The starting design is a 64-residue minibinder that lays two helices against an MmyB-like transcription regulator ligand binding domain-containing protein from Microbacterium. The complexes described here are models, and every binding outcome is a prediction drawn from them, not a measurement.

Target: MPLDCASPGSSSRAAQLIGSWRHVPAFIVDRHLTVLAANPLLRRLFPGCDPGTNILRHAFQGDLPWFTPAQLARIKRIVTATLRESLDRTGPDDVFVELVGELAAEDDDFGVSWADDVAADTDGIVVLHDAEAGIIQLIWQIFDVPGSSGDRLCVWGTADTASADALAEIASRP

Starting binder: MKKKKEEDERLFKKLERALNTFLKRYGKKYSEEAEMLYNIVVSKLEDPEIKKRLSRIYEDFMSR

This is the structural model for those sequences.
Amino acid sequence: MPLDCASPGSSSRAAQLIGSWRHVPAFIVDRHLTVLAANPLLRRLFPGCDPGTNILRHAFQGDLPWFTPAQLARIKRIVTATLRESLDRTGPDDVFVELVGELAAEDDDFGVSWADDVAADTDGIVVLHDAEAGIIQLIWQIFDVPGSSGDRLCVWGTADTASADALAEIASRP
Amino acid sequence: MKKKKEEDERLFKKLERALNTFLKRYGKKYSEEAEMLYNIVVSKLEDPEIKKRLSRIYEDFMSR
């Protein structure tokens, strides 16, 4: 008989918390940058950012039409630097090795970003283009999930009042 | 044959960059992971001479 023995770990508790947030987009990734959880507003802003998606692979190989080419190039640099920082902290393993090796073979841009020695940011601004709400300036910030083995929480806010109004409109959609 | 070699030359450039970057940062301490990456990237190539070029890069690094 299967047991209901799954107790929330620290990242599972963080996932429950962000799942209750109606107005603050957020996701949690593991040390390989695979999404463990993403709340409804985050998934509405970034379709395809679902549990199980690797955000590095998604940035290089996915369809991200809400970013301009310049913003996408910035995102690729950000997520690649974040992967390097995670590897430096936790050490490479077979999952990291497979991710790096497959992306290097599959993508023309990954190897250049991977070779770049730019330090990872812990926060920044990105610009998102929504078909109805227009241009939205988003602030992102990354935090370690306490007690985890390299899990990170990314929280999103807005840079100005117009962007806050646009995000609220997106959050209110049916 | 000629198309296969041209594709492998293009692929070699990408794979060499990724391998060298990994080796420089992690290869000394994480030799098993370095070997795993080498095996993954060399498996993407078909041309034996181009495989040998990648193998020499890896072996030269590991021998120092």

On the binder's first helix, Arg10 and Lys14 form salt bridges with the target's Asp108, Arg25 pairs with its Asp88 and Asp117, and Phe22 and Tyr26 lie against its Pro92. The second helix follows the target from Asp93 to Ala105, with the binder's Met36, Leu37 and Ile40 gathered around Val97. Below, edited positions are always the binder's, and residues numbered above 64 are always the target's.

The first mutant, Arg25Ala/Lys44Arg, is far inferior to the start by the score, and the model cannot place it reliably. Alanine cannot make Arg25's salt bridges to Asp88 and Asp117, whereas arginine at 44 keeps the charge that paired with Glu102. That makes position 25 the likelier cause, although the edits are not tested separately.

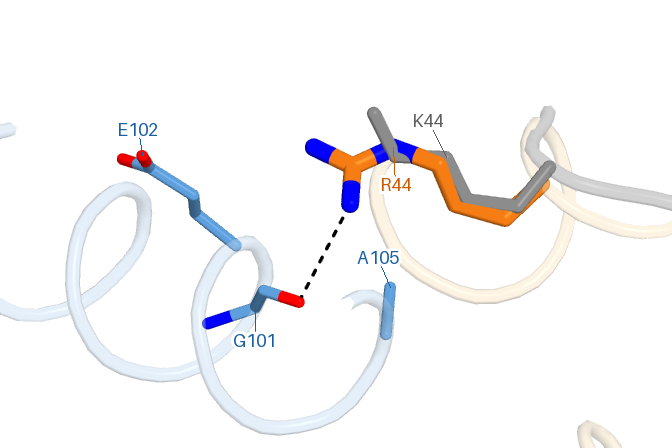
Lys44Arg beside target Gly101, Glu102 and Ala105, with the old side chain gray, the new one orange and target residues blue. These views use one predicted model apiece and draw its polar contacts as dashes; a bond that most other predictions lack is treated as absent in the text.

Glu33Met/Leu37Arg is predicted to destabilize the complex severely, again leaving no trustworthy binding position. Both original residues sit on the second helix and touch Val97, with Glu33 also reaching Pro92 and Asp93. A charged arginine against the nonpolar valine is a plausible problem.

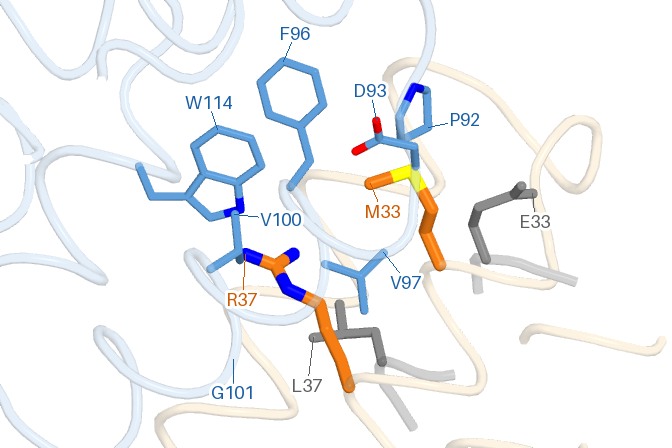
Glu33Met/Leu37Arg laid onto the earlier design's pose, with target Pro92, Asp93, Val97, Val100 and Gly101.

With Leu37Phe/Val41Leu, predicted binding is stronger. Leu37 reached only Val97, but the phenylalanine covers Val97, Val100 and Gly101, and Leu41 settles against Gly101, which valine only grazed. Glycine has no side chain, so larger hydrophobic groups probably fill the room it leaves on the target helix. Some contacts go, including Leu15 with Ala104 and Tyr26 with Trp114. Both edits carry forward into the running best.

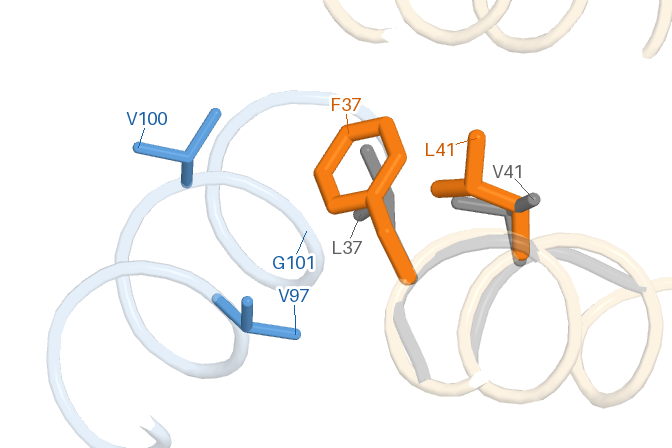
Leu37Phe/Val41Leu with target Val97, Val100 and Gly101.

Lys14Ala/Lys44Met is expected to hurt. Position 14 gives up its salt bridge to Asp108 and its hydrogen bond to the Ala105 backbone, while Met44 still touches Ala105 but cannot pair with Glu102. The binder's Arg17 picks up Asp108, apparently without making up for two lost positive charges along this acidic surface.

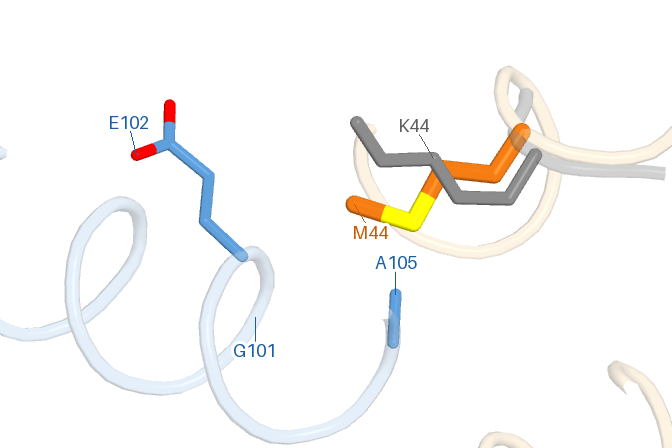
Lys44Met with target Gly101, Glu102 and Ala105.

By the score, Lys24Arg/Ile40Phe is superior to the running best. Lys24 had no lasting partner, whereas arginine, with its broad hydrogen-bonding head, bridges to Asp117 and bonds to the Ala115 backbone. On the second helix, Phe40 keeps isoleucine's contacts with Val97, Glu98 and Gly101 and adds Glu102, though Lys44 loses its salt bridge to that glutamate. Either edit could supply the gain, and both join the running best.

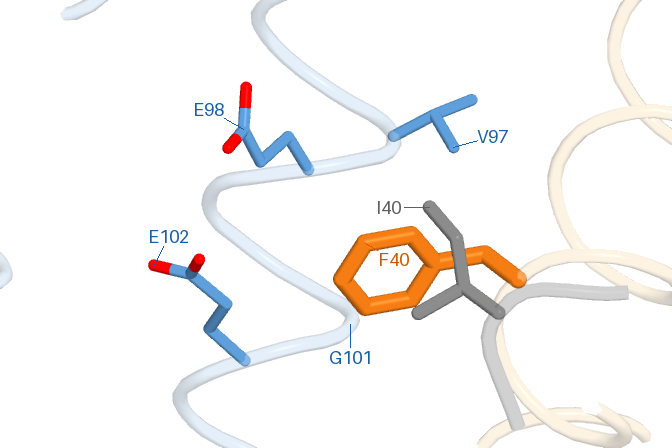
Ile40Phe with target Val97, Glu98, Gly101 and Glu102.

Arg10Lys/Met36Ala leaves predicted binding about the same, so neither edit is kept. By this stage Arg10 has no persistent target contact, and lysine finds none either. Alanine at 36 gives up Asp94 and only brushes Val97, which suggests that the methionine's contacts add little.

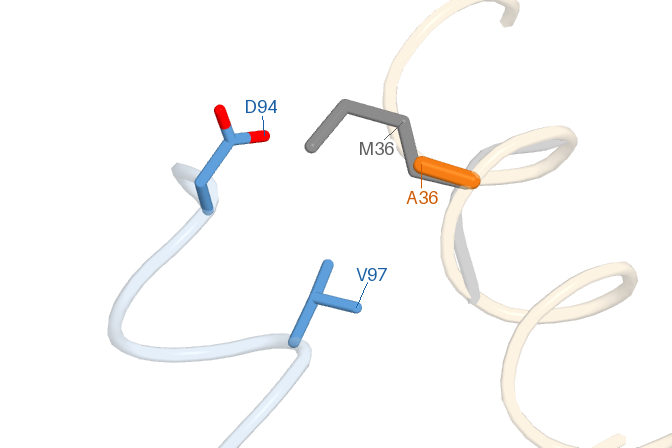
Met36Ala with target Asp94 and Val97.

Arg25Glu/Tyr26Arg is expected to hurt badly, and its placement on the target is uncertain. Glutamate would put a negative charge where Arg25 paired with Asp88 and Asp117. The second edit removes the ring that rested on Leu87 and Pro92, along with its hydrogen bond to Asp88. Either could explain the loss.

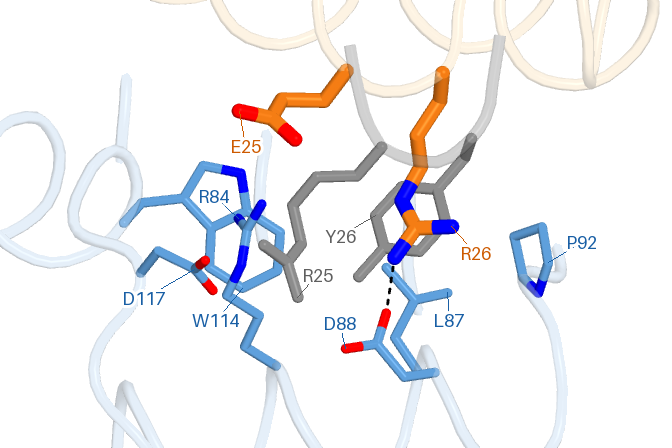
Arg25Glu/Tyr26Arg with target Arg84, Leu87, Asp88, Pro92, Trp114 and Asp117.

For Arg24Gln/Lys44Asn, predicted binding is much weaker and the binder adopts a different pose. Gln24 holds neither Asp117 nor the Ala115 backbone. Asn44 leaves Ala105, instead hydrogen bonding to the target's Arg13 and touching Pro146. Those contacts belong to the altered pose and say little about what suits the original site.

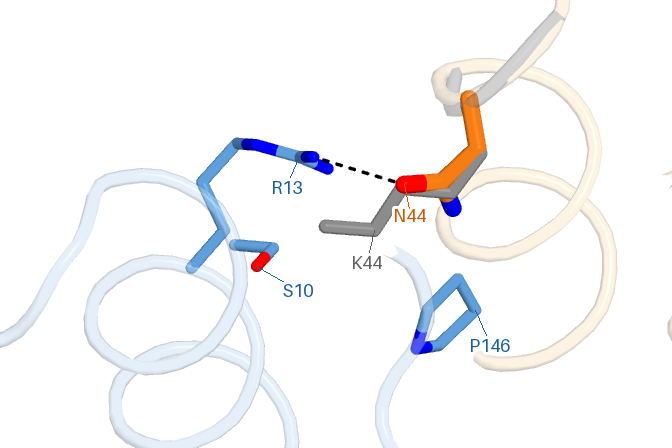
Lys44Asn, with the old binder laid onto the new pose, near target Ser10, Arg13 and Pro146.

Arg17Leu/Glu33Ala is roughly level with the running best by the score and is not adopted. Leu17 touches Gly111, Val112 and Ala115 just as arginine did, and Ala33 still meets Pro92, so these positions seem to offer mainly nonpolar contact. Meanwhile Arg25 trades its Asp88 salt bridge for backbone hydrogen bonds to Trp114, Ala115 and Asp116.

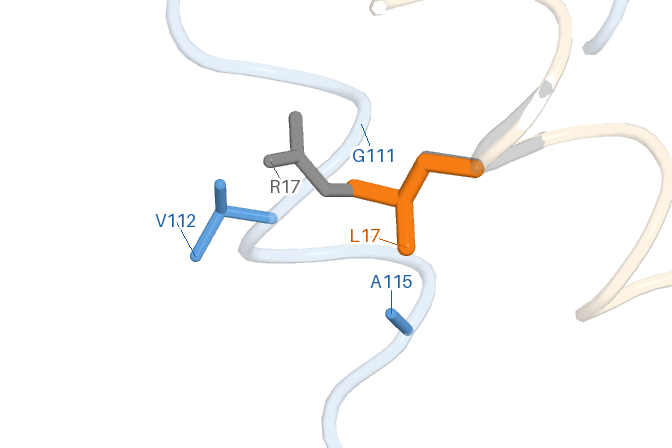
Arg17Leu with target Gly111, Val112 and Ala115.

Lys14Asn/Phe22Tyr is predicted to destabilize the complex greatly. Asn14 hydrogen bonds to Asp108 but lacks lysine's salt bridge and its bond to the Ala105 backbone. Tyr22 makes only glancing contact with Pro92 and Val97, and Tyr26 loses Pro92 too. The added hydroxyl may fit poorly in this nonpolar spot, though its effect cannot be separated from the lost charge.

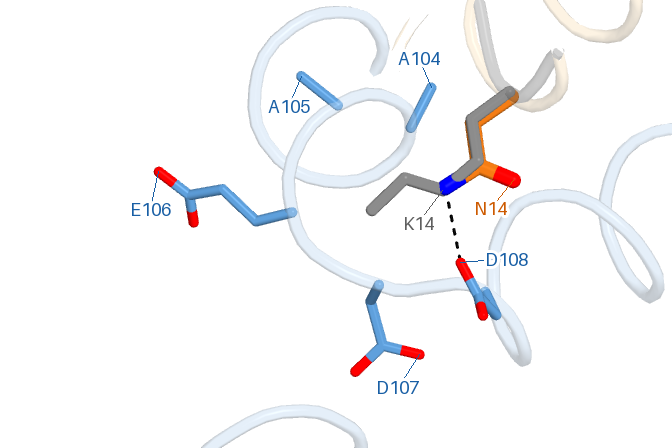
Lys14Asn with the target stretch from Ala104 to Asp108.

Ala18Asp/Phe22Met gives weaker predicted binding, in a changed pose. Ala18 lay just within reach of Ala104 and Trp114, and Phe22 covered Pro92 and Val97. Now both replacements touch Phe143, and Met22 also meets the target's Trp21. A charge beside nonpolar residues, the missing ring, or both may disfavor the original arrangement.

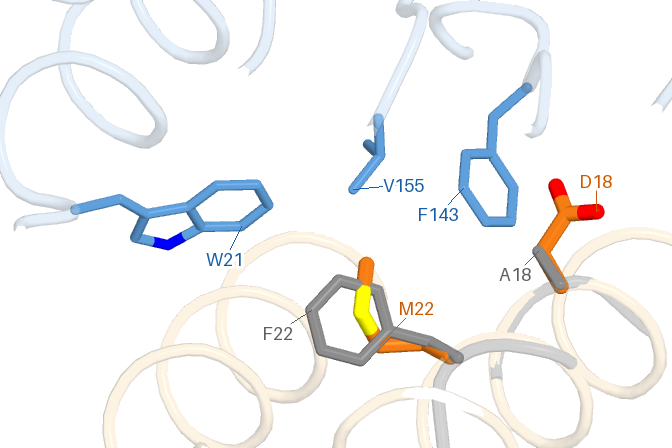
Ala18Asp/Phe22Met, with the old binder laid onto the new pose, near target Trp21, Phe143 and Val155.

Phe22Leu/Tyr30Ile is far inferior by the score, with no dependable model of how it sits. Both original rings contact Pro92, Phe22 from the first helix and Tyr30 from the connecting loop, where it also covers Gly91. The replacements are still hydrophobic, so flat aromatic shape may be what matters against the proline.

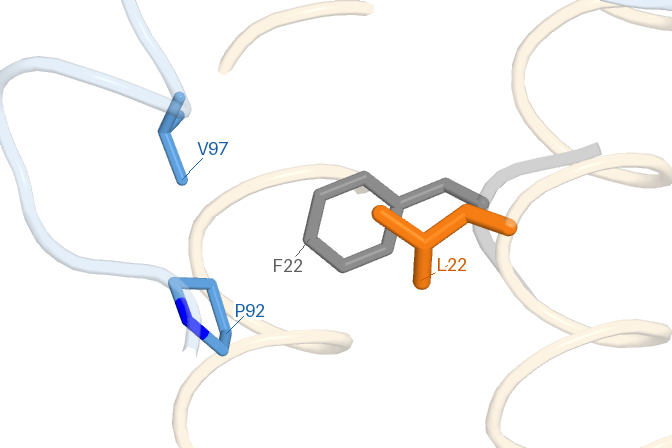
Phe22Leu with target Pro92 and Val97.

Predicted binding is much weaker for Lys14Ala/Leu41Trp. Once more Ala14 loses Asp108 and the Ala105 backbone, and Arg17 takes over the aspartate. Trp41 reaches Gly101 and Ala105, where leucine by now only skims Gly101, but Phe40 loses Val97 and Lys44 loses Ala105. The indole may be bulky enough to displace its neighbors.

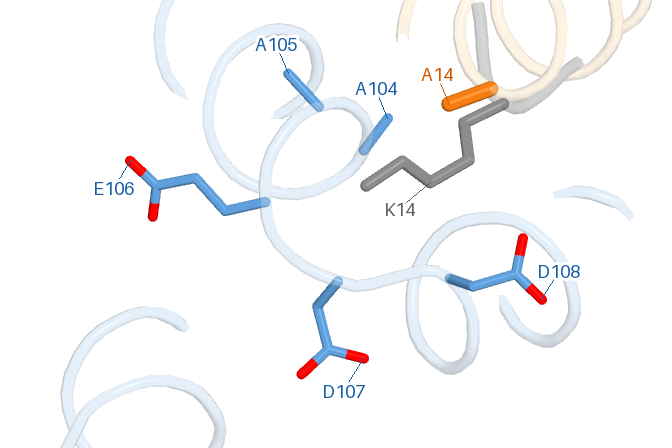
Lys14Ala with target Ala104, Ala105, Glu106, Asp107 and Asp108.

Arg25Trp/Phe37Leu is expected to hurt a great deal, and the model settles on no convincing arrangement. Tryptophan cannot replace the salt bridges to Asp88 and Asp117, while leucine takes away the ring spanning Val97, Val100 and Gly101. The starting design sits on the target with Leu37, so suspicion falls mostly on position 25.

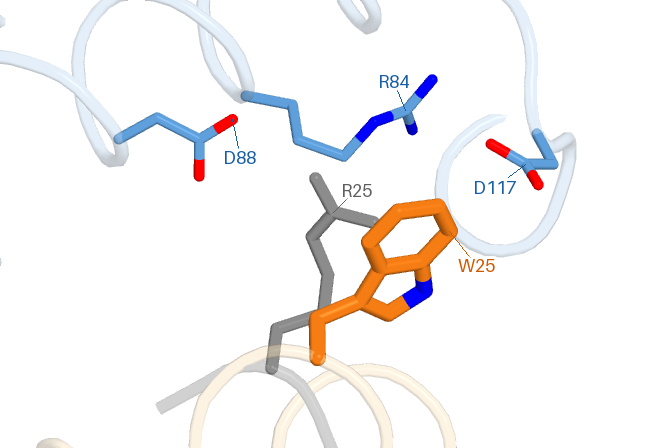
Arg25Trp with target Arg84, Asp88 and Asp117.

Tyr30Arg/Phe40Gln is predicted to destabilize the complex sharply. Arg30 keeps Gly91 and Pro92 and adds a hydrogen bond to the Pro92 backbone. Gln40 bonds to the Glu98 backbone but loses Glu102, and Met36 slips off Val97. These contact changes hardly explain so large a drop, but the new hydrogen bonds may be poor compensation for two aromatic surfaces.

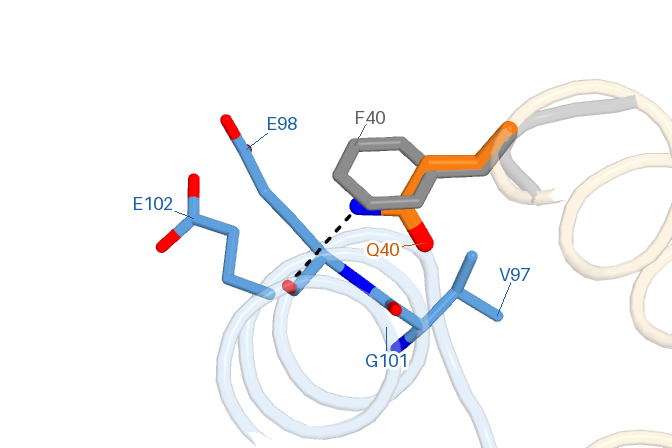
Phe40Gln with target Val97, Glu98, Gly101 and Glu102.

Arg24Trp/Phe37Met comes out inferior by the score. Trp24 finds no stable partner, forfeiting Asp117 and the Ala115 backbone. Met37 reaches the same three target residues as phenylalanine, although Phe40 loses Val97 and Arg17 loses Val112. The missing arginine is the more visible explanation, but flexible methionine may also fit less snugly than a ring.

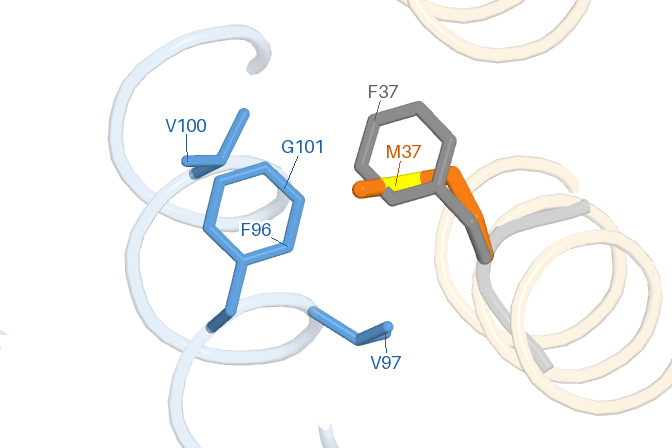
Phe37Met with target Phe96, Val97, Val100 and Gly101.

Phe37Leu/Phe40Ile, which restores both starting residues, weakens predicted binding. Leu37 keeps only Val97, giving up Val100 and Gly101, and Ile40 no longer reaches Glu102, while Glu33 regains Val97. Since Arg24 and Leu41 remain, this shows that the phenylalanines contribute as a pair, without revealing how they share the effect.

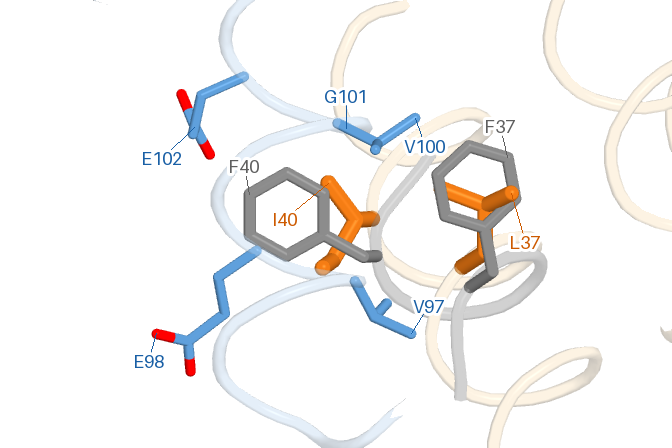
Phe37Leu/Phe40Ile with target Val97, Glu98, Val100, Gly101 and Glu102.

Arg25Met/Tyr26Phe is expected to hurt severely. Met25 still touches Arg84 and Phe26 still touches Leu87 and Pro92, but both salt bridges and the tyrosine's hydrogen bond to Asp88 are gone, as is Phe40's contact with Val97. Removing the positive charge beside Arg84 does not rescue the mutant, which suggests that the polar links to the aspartates matter more than that repulsion.

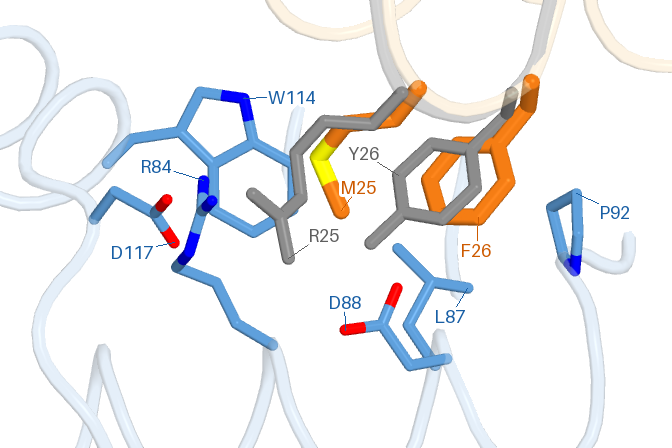
Arg25Met/Tyr26Phe with target Arg84, Leu87, Asp88, Pro92, Trp114 and Asp117.

The best design overall is the start plus Lys24Arg/Leu37Phe/Ile40Phe/Val41Leu. It is far superior to the start by the score, and its interface is modeled with confidence.

Final binder: MKKKKEEDERLFKKLERALNTFLRRYGKKYSEEAEMFYNFLVSKLEDPEIKKRLSRIYEDFMSR

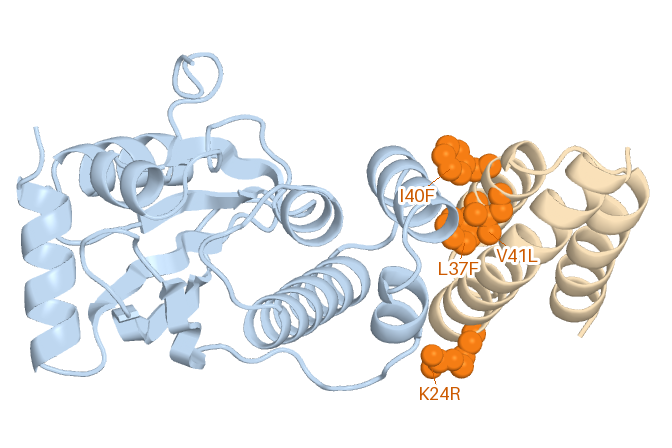
The whole final complex, with the target pale blue, the binder pale orange and the side chains that differ from the start as orange spheres.

Every mutant pairs two edits, so preferences at single positions are inferences. On the binder's first helix, the predictions favor positive side chains facing the target's aspartates: Lys14 for Asp108, Arg24 for Asp117, and Arg25 for Asp88 and Asp117. Around the target's Pro92 they favor aromatic rings, namely Phe22, Tyr26 and Tyr30, with the Tyr26 hydroxyl available to Asp88. On the second helix they favor Phe37 and Phe40 over the target stretch from Val97 to Glu102, with a medium-sized leucine at 41. Positions 10, 17, 33 and 36 appear more tolerant.

The predictions argue against removing or reversing those positive charges, and against replacing the rings with aliphatic or polar side chains. Tyrosine at 22, aspartate at 18, arginine at 37 and tryptophan at 41 also appear only in mutants with weaker predicted binding.